The site on this protein adenylyltransferase asks a binder to handle oily and charged surfaces side by side. Helices rich in leucine flank a cluster of aspartates, with a histidine-bearing loop and basic side chains nearby. Covering nonpolar surface is generally favorable, but any polar group covered along with it loses its water and needs a new partner.

The target sequence is: MNINEIKRKILPILLKYNVKKASIFGSYARGEQKETSDIDILVEFGEGKSLLDLVRLKYELEEVLGKKVDILTYNSIHPLLKERILNEAVNIL

The starting design, a helical minibinder of 88 residues, is: MSEEEKEELARMGRKFLRENPDVASEELRRKAKGPPEEFEDALARHFAKNEEAFDRFMYFLVENGKDDLLILVSKRYMRAYEEEARSQ

This is the structural model for those sequences.
Amino acid sequence: MNINEIKRKILPILLKYNVKKASIFGSYARGEQKETSDIDILVEFGEGKSLLDLVRLKYELEEVLGKKVDILTYNSIHPLLKERILNEAVNIL
Amino acid sequence: MSEEEKEELARMGRKFLRENPDVASEELRRKAKGPPEEFEDALARHFAKNEEAFDRFMYFLVENGKDDLLILVSKRYMRAYEEEARSQ
């Protein structure tokens, strides 16, 4: 599964959850993914979203992708990681 | 996370607790003596409940030349948050 296929599968779900910005990072963004690799996704929610919304989003993404998904939010990226993650991130929304 | 990464994280966690005893709960101290994967899990759950402790651990890793662990710890921290939300 490549980034374009991931984008096509998840974009409707991201819009349903009012996600304002999303990127792929990690092994999929670097082209180093293995069949067992988790898919690492950054999201920015619209206002009024909670941790429960993030958990629901994660499960819907895992269902459609058939793979484990790790989600970070742009606001939750630790300052020590921000440059590294953002430099490799591939925008999908 | 590889077995090597789990063991390295456990070693760093034990060092962190020794140098920062105010962070250590009774459960963390007990788990630190046990298997690395159980201790790693206990640390992540603790950090999910204590953002200051998480922040201090992240800077501690940099101070000890373990920048390679930062993403792994951050993802494990978020996973612990998600697990707590799911159990409610």
């Amino acid at each position: 599964m490549n980034i374009n296929e991931i984008k096509r599968k998840i974009l409707p779900i991201l819009l349903k959850y009012n996600v304002k910005k999303a990127s792929i990072f990690g092994s999929y963004a670097r082209g180093e993914q293995k069949e067992t690799s988790d898919i690492d996704i950054l999201v920015e929610f619209g206002e009024g979203k909670s941790l429960l919304d993030l958990v629901r989003l994660k499960y819907e993404l895992e269902e459609v992708l058939g793979k484990k998904v790790d989600i970070l939010t742009y606001n939750s990226i630790h300052p020590l990681l921000k440059e590294r993650i953002l430099n490799e991130a591939v925008n999908i929304l | 996370m590889s077995e090597e990464e789990k063991e390295e994280l456990a070693r760093m966690g034990r060092k962190f607790l020794r140098e920062n005893p105010d962070v250590a709960s009774e459960e963390l101290r007990r788990k630190a003596k046990g298997p690395p994967e159980e201790f790693e899990d206990a640390l992540a759950r603790h950090f999910a409940k204590n953002e200051e402790a998480f922040d201090r651990f992240m800077y501690f890793l940099v101070e000890n030349g373990k920048d390679d662990l930062l993403i792994l710890v951050s993802k494990r921290y978020m996973r612990a948050y998600e697990e707590e939300a799911r159990s409610q």

All structures and outcomes here are predictions from a structural model, and none has been verified by measurement.

The binder meets the target with helices 4 and 5. On helix 4, F54, D55, M58, Y59 and V62 gather around the target's H78, L80 and L81. Helix 5 starts beside the target's L81 and R84, presents K75 and R79 to the aspartates, and ends over a patch formed by the target's L51, L54 and V55. Every edit is to the binder, and each variant is made from the best design so far.

Y59I, in helix 4, is predicted to render the binder less potent than the starting design. The tyrosine lies against the target's H78 and L80. With isoleucine, the complex cannot be modelled reliably, so there are no new contacts to compare. A side chain branched at its beta carbon may sit poorly here, or may lack the necessary reach. The edit is dropped.

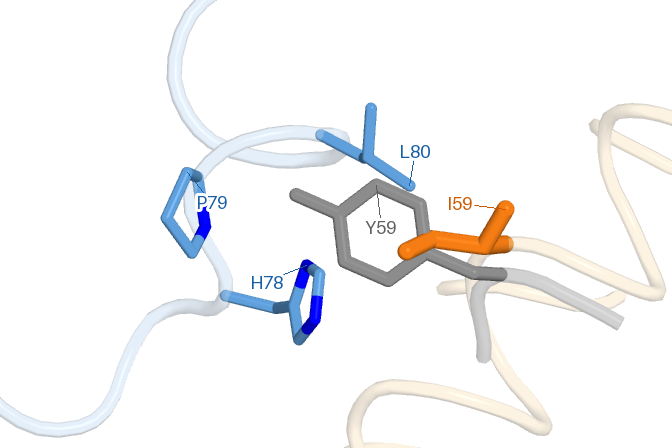
Y59I beside the target's H78, P79 and L80, with the old side chain in gray, the new one in orange and target residues in blue. Dashes in these pictures mark polar contacts in a single prediction; the text goes by what most predictions agree on, which may be fewer bonds.

Judged against the starting design, K75E in helix 5 confers diminished predicted binding. The lysine forms salt bridges with the target's D40 and D70, while the glutamate variant has no dependable placement on the target. Charge reversal is the likely cause, since it replaces attraction to the aspartates with repulsion. K75 stays.

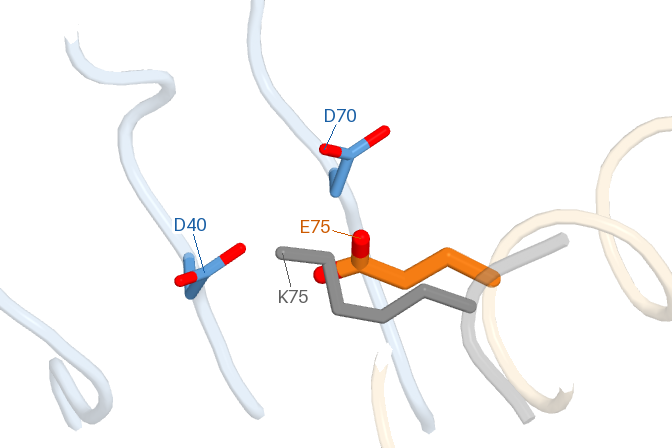
K75E with the target's D40 and D70.

Computed binding after M58V, in helix 4, is worse than that of the starting design. Methionine is long and flexible enough to touch both H78 and L81 of the target. The variant's binding geometry is uncertain, but the short, branched valine probably cannot span that distance. M58 is retained.

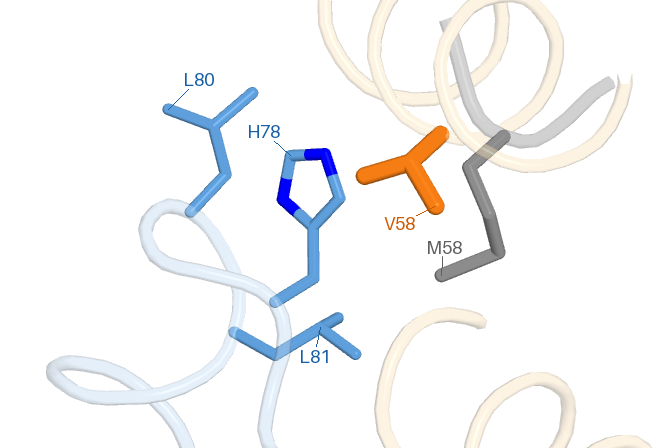
M58V near the target's H78, L80 and L81.

F54Y in helix 4 and R79P in helix 5 are together expected to make the binder less potent than the starting design. F54 rests on the target's H78, and R79 pairs with the target's D38 and D70, though it also lies near the like charge of the target's K58. No trustworthy complex emerges for the variant. Proline removes the positive charge and tends to break a helix, which makes it the stronger suspect, but the added hydroxyl at position 54 is not tested separately. Neither edit is kept.

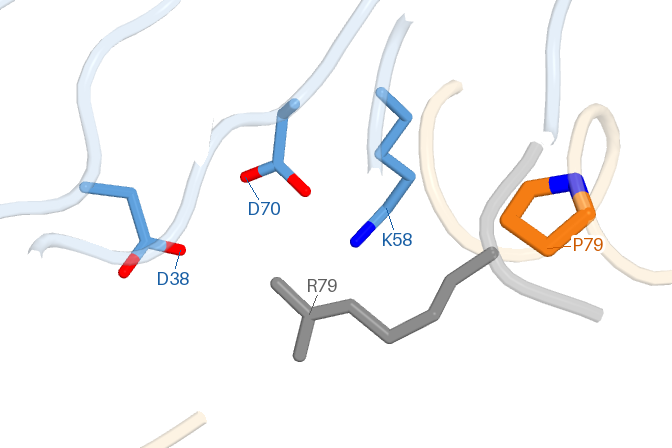
R79P with the target's D38, K58 and D70.

Compared with the starting design, I71V in helix 5 confers essentially no change in modelled binding. Valine is a carbon smaller than isoleucine yet still contacts the target's L81, so the extra carbon appears to contribute little. The design keeps I71.

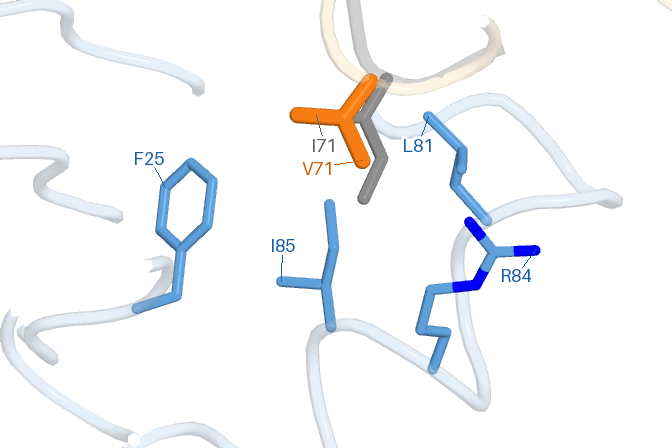
I71V among the target's F25, L81, R84 and I85.

Predicted binding after S74Q, in helix 5, is far better than that of the starting design. Serine only grazes the target's L72 and L81. Glutamine packs against both and extends its amide to hydrogen-bond with the backbone of the target's S76 and H78. Loops often leave backbone polar groups available, and glutamine seems to have the length to reach these while filling the space between the leucines. This variant becomes the best design so far.

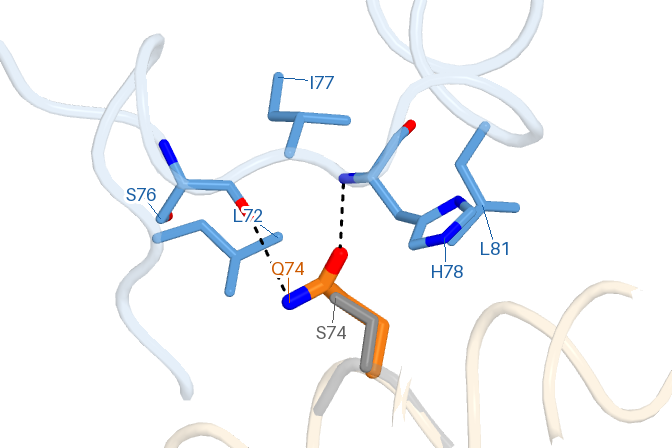
S74Q with the target's L72, S76, I77, H78 and L81.

E82L, farther along helix 5, is predicted to render the binder more potent than the best design so far. Glutamate touches the target's V55 and forms a salt bridge with its K58. Leucine gives up that ion pair and nestles among the target's L51, L54 and V55. Burying this nonpolar patch is plausibly worth more than a salt bridge that must compete with water. E82L is carried forward with S74Q.

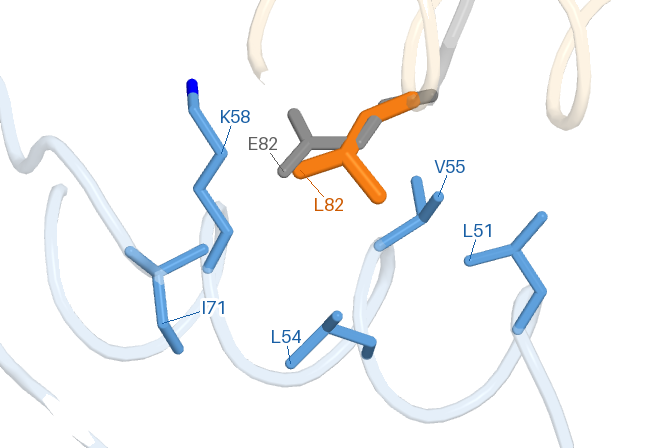
E82L beside the target's L51, L54, V55 and K58.

Judged against the best design so far, the helix 5 edits L70R and M78A confer greatly diminished computed binding. Arginine preserves the leucine's contact with the target's L81 but brings a positive charge close to the target's R84. Alanine still touches the target's L72 but loses the methionine's contact with the target's S76. A new contact between the binder's I71 and the target's R84 does not compensate. Repulsion and reduced packing may both contribute, and both edits are discarded.

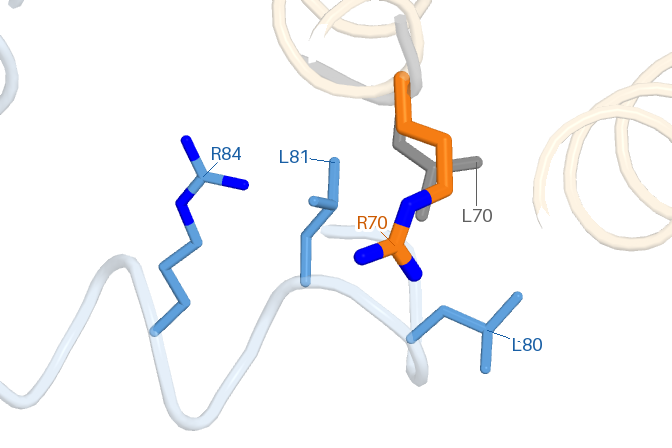
L70R with the target's L80, L81 and R84.

Modelled binding after I71L is on par with that of the best design so far. In that design the isoleucine contacts the target's L81 and I85, whereas leucine contacts only L81. Taken with I71V, this suggests that several aliphatic shapes serve about equally well here. I71 remains.

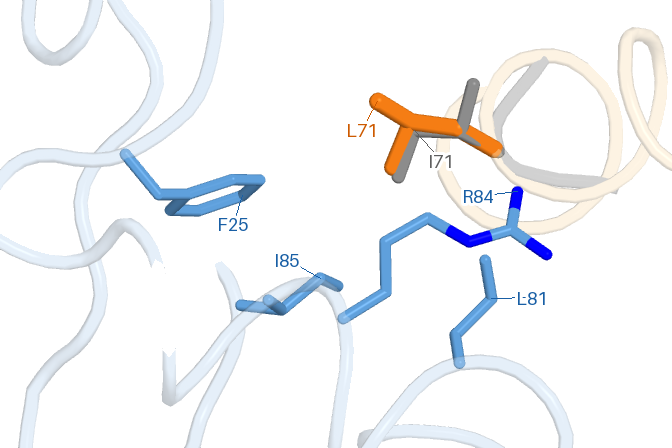
I71L among the target's F25, L81, R84 and I85.

M58I is expected to leave the binder less potent than the best design so far. Isoleucine holds on to the target's H78 but no longer reaches its L81. The binder's F54, V62 and I71 also lose their respective contacts with the target's H78, L80 and L81. In return, the binder's D67 gains a salt bridge to the target's R84, and K75 meets the target's F25. As with valine, a beta-branched residue seems a poor substitute for the slender methionine, and the edit is dropped.

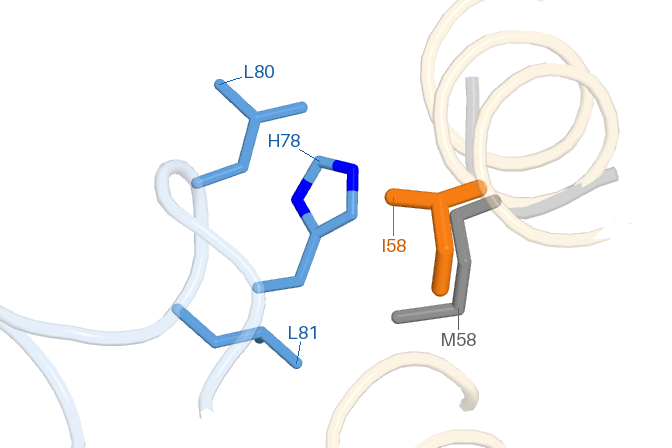
M58I near the target's H78, L80 and L81.

Set against the best design so far, Q74M with L82V confers much weaker predicted binding. Methionine lies against the target's L72, I77, L81 and I85, but the glutamine's hydrogen bonds to the loop backbone are gone. Valine touches the target's V55 and K58 while losing its L51 and L54, and the binder's I71 parts from the target's I85. Either the missing hydrogen bonds or the poorer coverage of the nonpolar patch could account for the decline. Q74 and L82 stay.

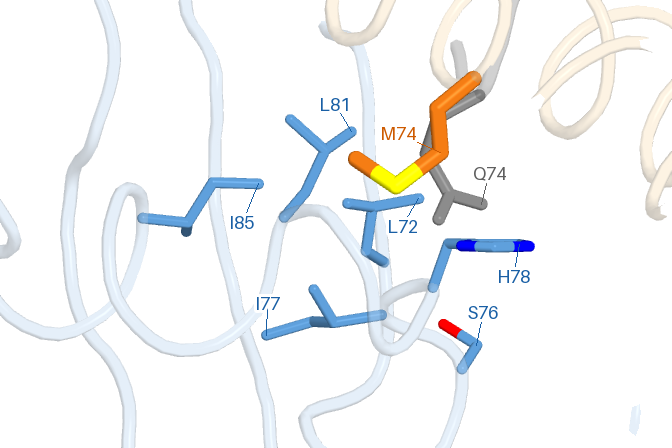
Q74M with the target's L72, S76, I77, H78, L81 and I85.

Computed binding after M58H and K75H is far worse than that of the best design so far. Histidine at position 58 contacts the target's H78 but misses its L81. At position 75, salt bridges to the target's D40 and D70 give way to a hydrogen bond with D40 and packing against the target's F25, D70 and L72. The binder's V62 and I71 also lose touch with the target's L80 and I85, respectively. Histidine is mostly uncharged at neutral pH and is more polar than methionine, so it may suit neither position, though the effects cannot be separated. Both edits are set aside.

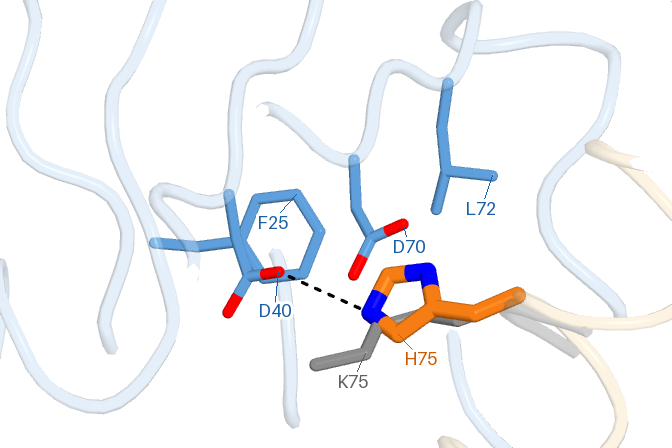
K75H with the target's F25, D40, D70 and L72.

G13A, in helix 1, is predicted to leave the binder about as potent as the best design so far. Neither residue makes a persistent contact with the target. Alanine generally favors a helix more than glycine does, but no benefit to binding shows in the model, and G13 is retained.

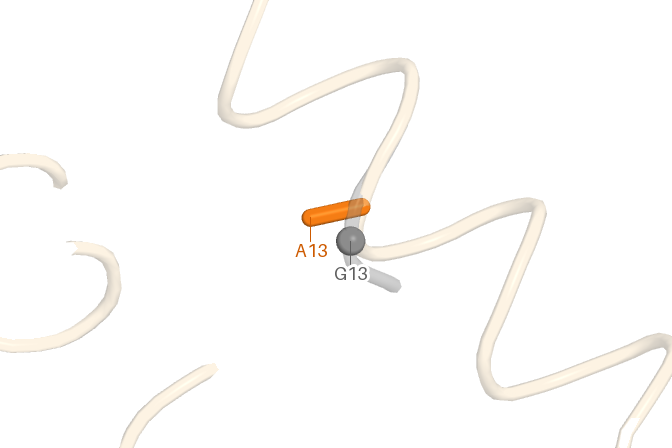
G13A in the binder, with no target residue close enough to draw.

Judged against the best design so far, Q74I confers greatly diminished modelled binding. Isoleucine presses against the target's L72, I77, H78 and L81, but its side chain cannot hydrogen-bond to the backbone of the target's S76 and H78. Because this edit comes alone, it is good evidence that nonpolar packing cannot replace the amide's interactions, a reading that also fits the variant containing Q74M. Q74 is kept.

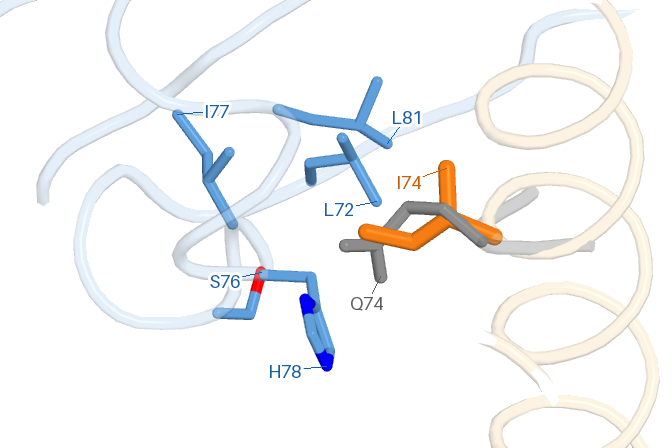
Q74I with the target's L72, S76, I77, H78 and L81.

Predicted binding after Y59R in helix 4 and R86A at the end of helix 5 is on par with that of the best design so far. The binder's tyrosine lies on the target's H78 and L80, while the arginine replacing it merely brushes L80. R86 packs against the target's V55 and Y59 and hydrogen-bonds to the latter, while alanine scarcely reaches either. The binder's V62 also loses the target's L80. The contacts do not explain why these losses cost so little, particularly given the result for Y59I. The edits are not carried forward.

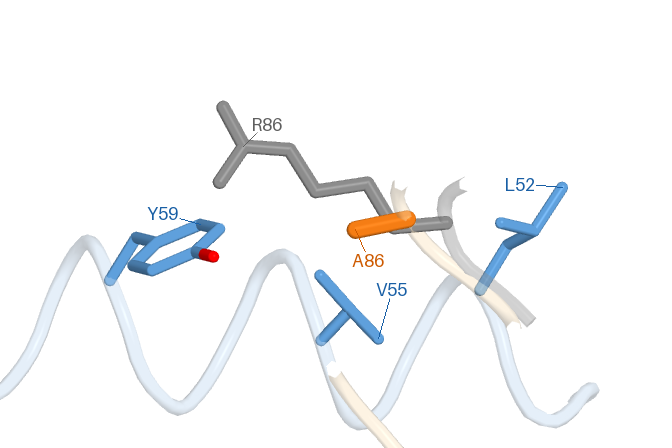
R86A beside the target's L52, V55 and Y59.

E40L in helix 3 and V62S in helix 4 are together expected to render the binder more potent than the best design so far. The binder's position 40 has no lasting contact with the target before or after. Serine largely gives up the valine's contact with the target's L80, and the binder's L70 now packs against that leucine. A small repacking of the helices might be responsible, but the contacts offer no clear explanation and neither edit can be credited alone. Both are kept.

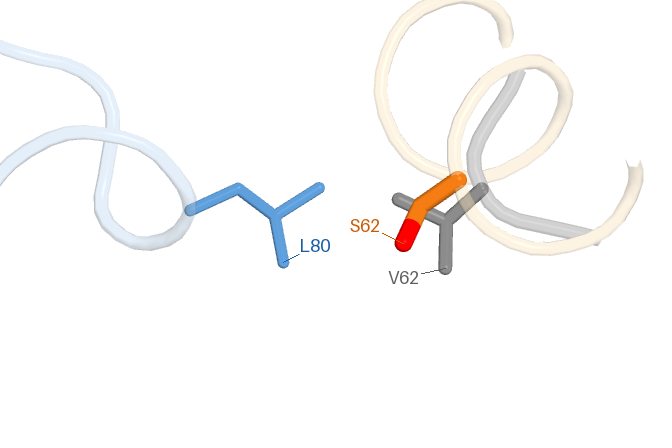
V62S next to the target's L80.

The best design overall carries E40L, V62S, S74Q and E82L. It is predicted to bind far better than the starting design, and its interface is modelled with confidence.

Its sequence is: MSEEEKEELARMGRKFLRENPDVASEELRRKAKGPPEEFLDALARHFAKNEEAFDRFMYFLSENGKDDLLILVQKRYMRAYLEEARSQ

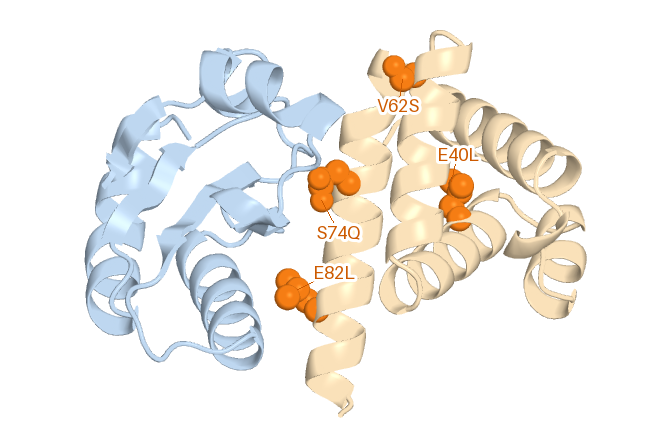
The whole final complex, with the target in pale blue, the binder in pale orange and the side chains that differ from the start as orange spheres.

For this target, the predictions favor a helix 5 that matches each kind of surface it crosses. The clearest preference is for glutamine at binder position 74, packed between the target's L72 and L81 and hydrogen-bonded to the loop backbone. Leucine at position 82 suits the patch formed by the target's L51, L54 and V55. Between these positions, the binder's K75 and R79 supply positive charge to the target's D38, D40 and D70, although only K75 is tested alone. Around the target's H78, L80 and L81, the predictions favor nonpolar packing, with a long, flexible methionine at binder position 58, leucine retained at 70, and isoleucine, valine or leucine at 71. Binder positions 59, 62 and 86 appear to allow some substitutions, on the evidence of paired edits only.

The predictions disfavor serine or a purely nonpolar side chain at binder position 74, a negative charge at 75, beta-branched residues at 58 and isoleucine at 59. More tentatively, since these edits come in pairs, they argue against proline within helix 5, a positive charge beside the target's R84, histidine at 58 or 75, and smaller side chains at binder positions 78 and 82.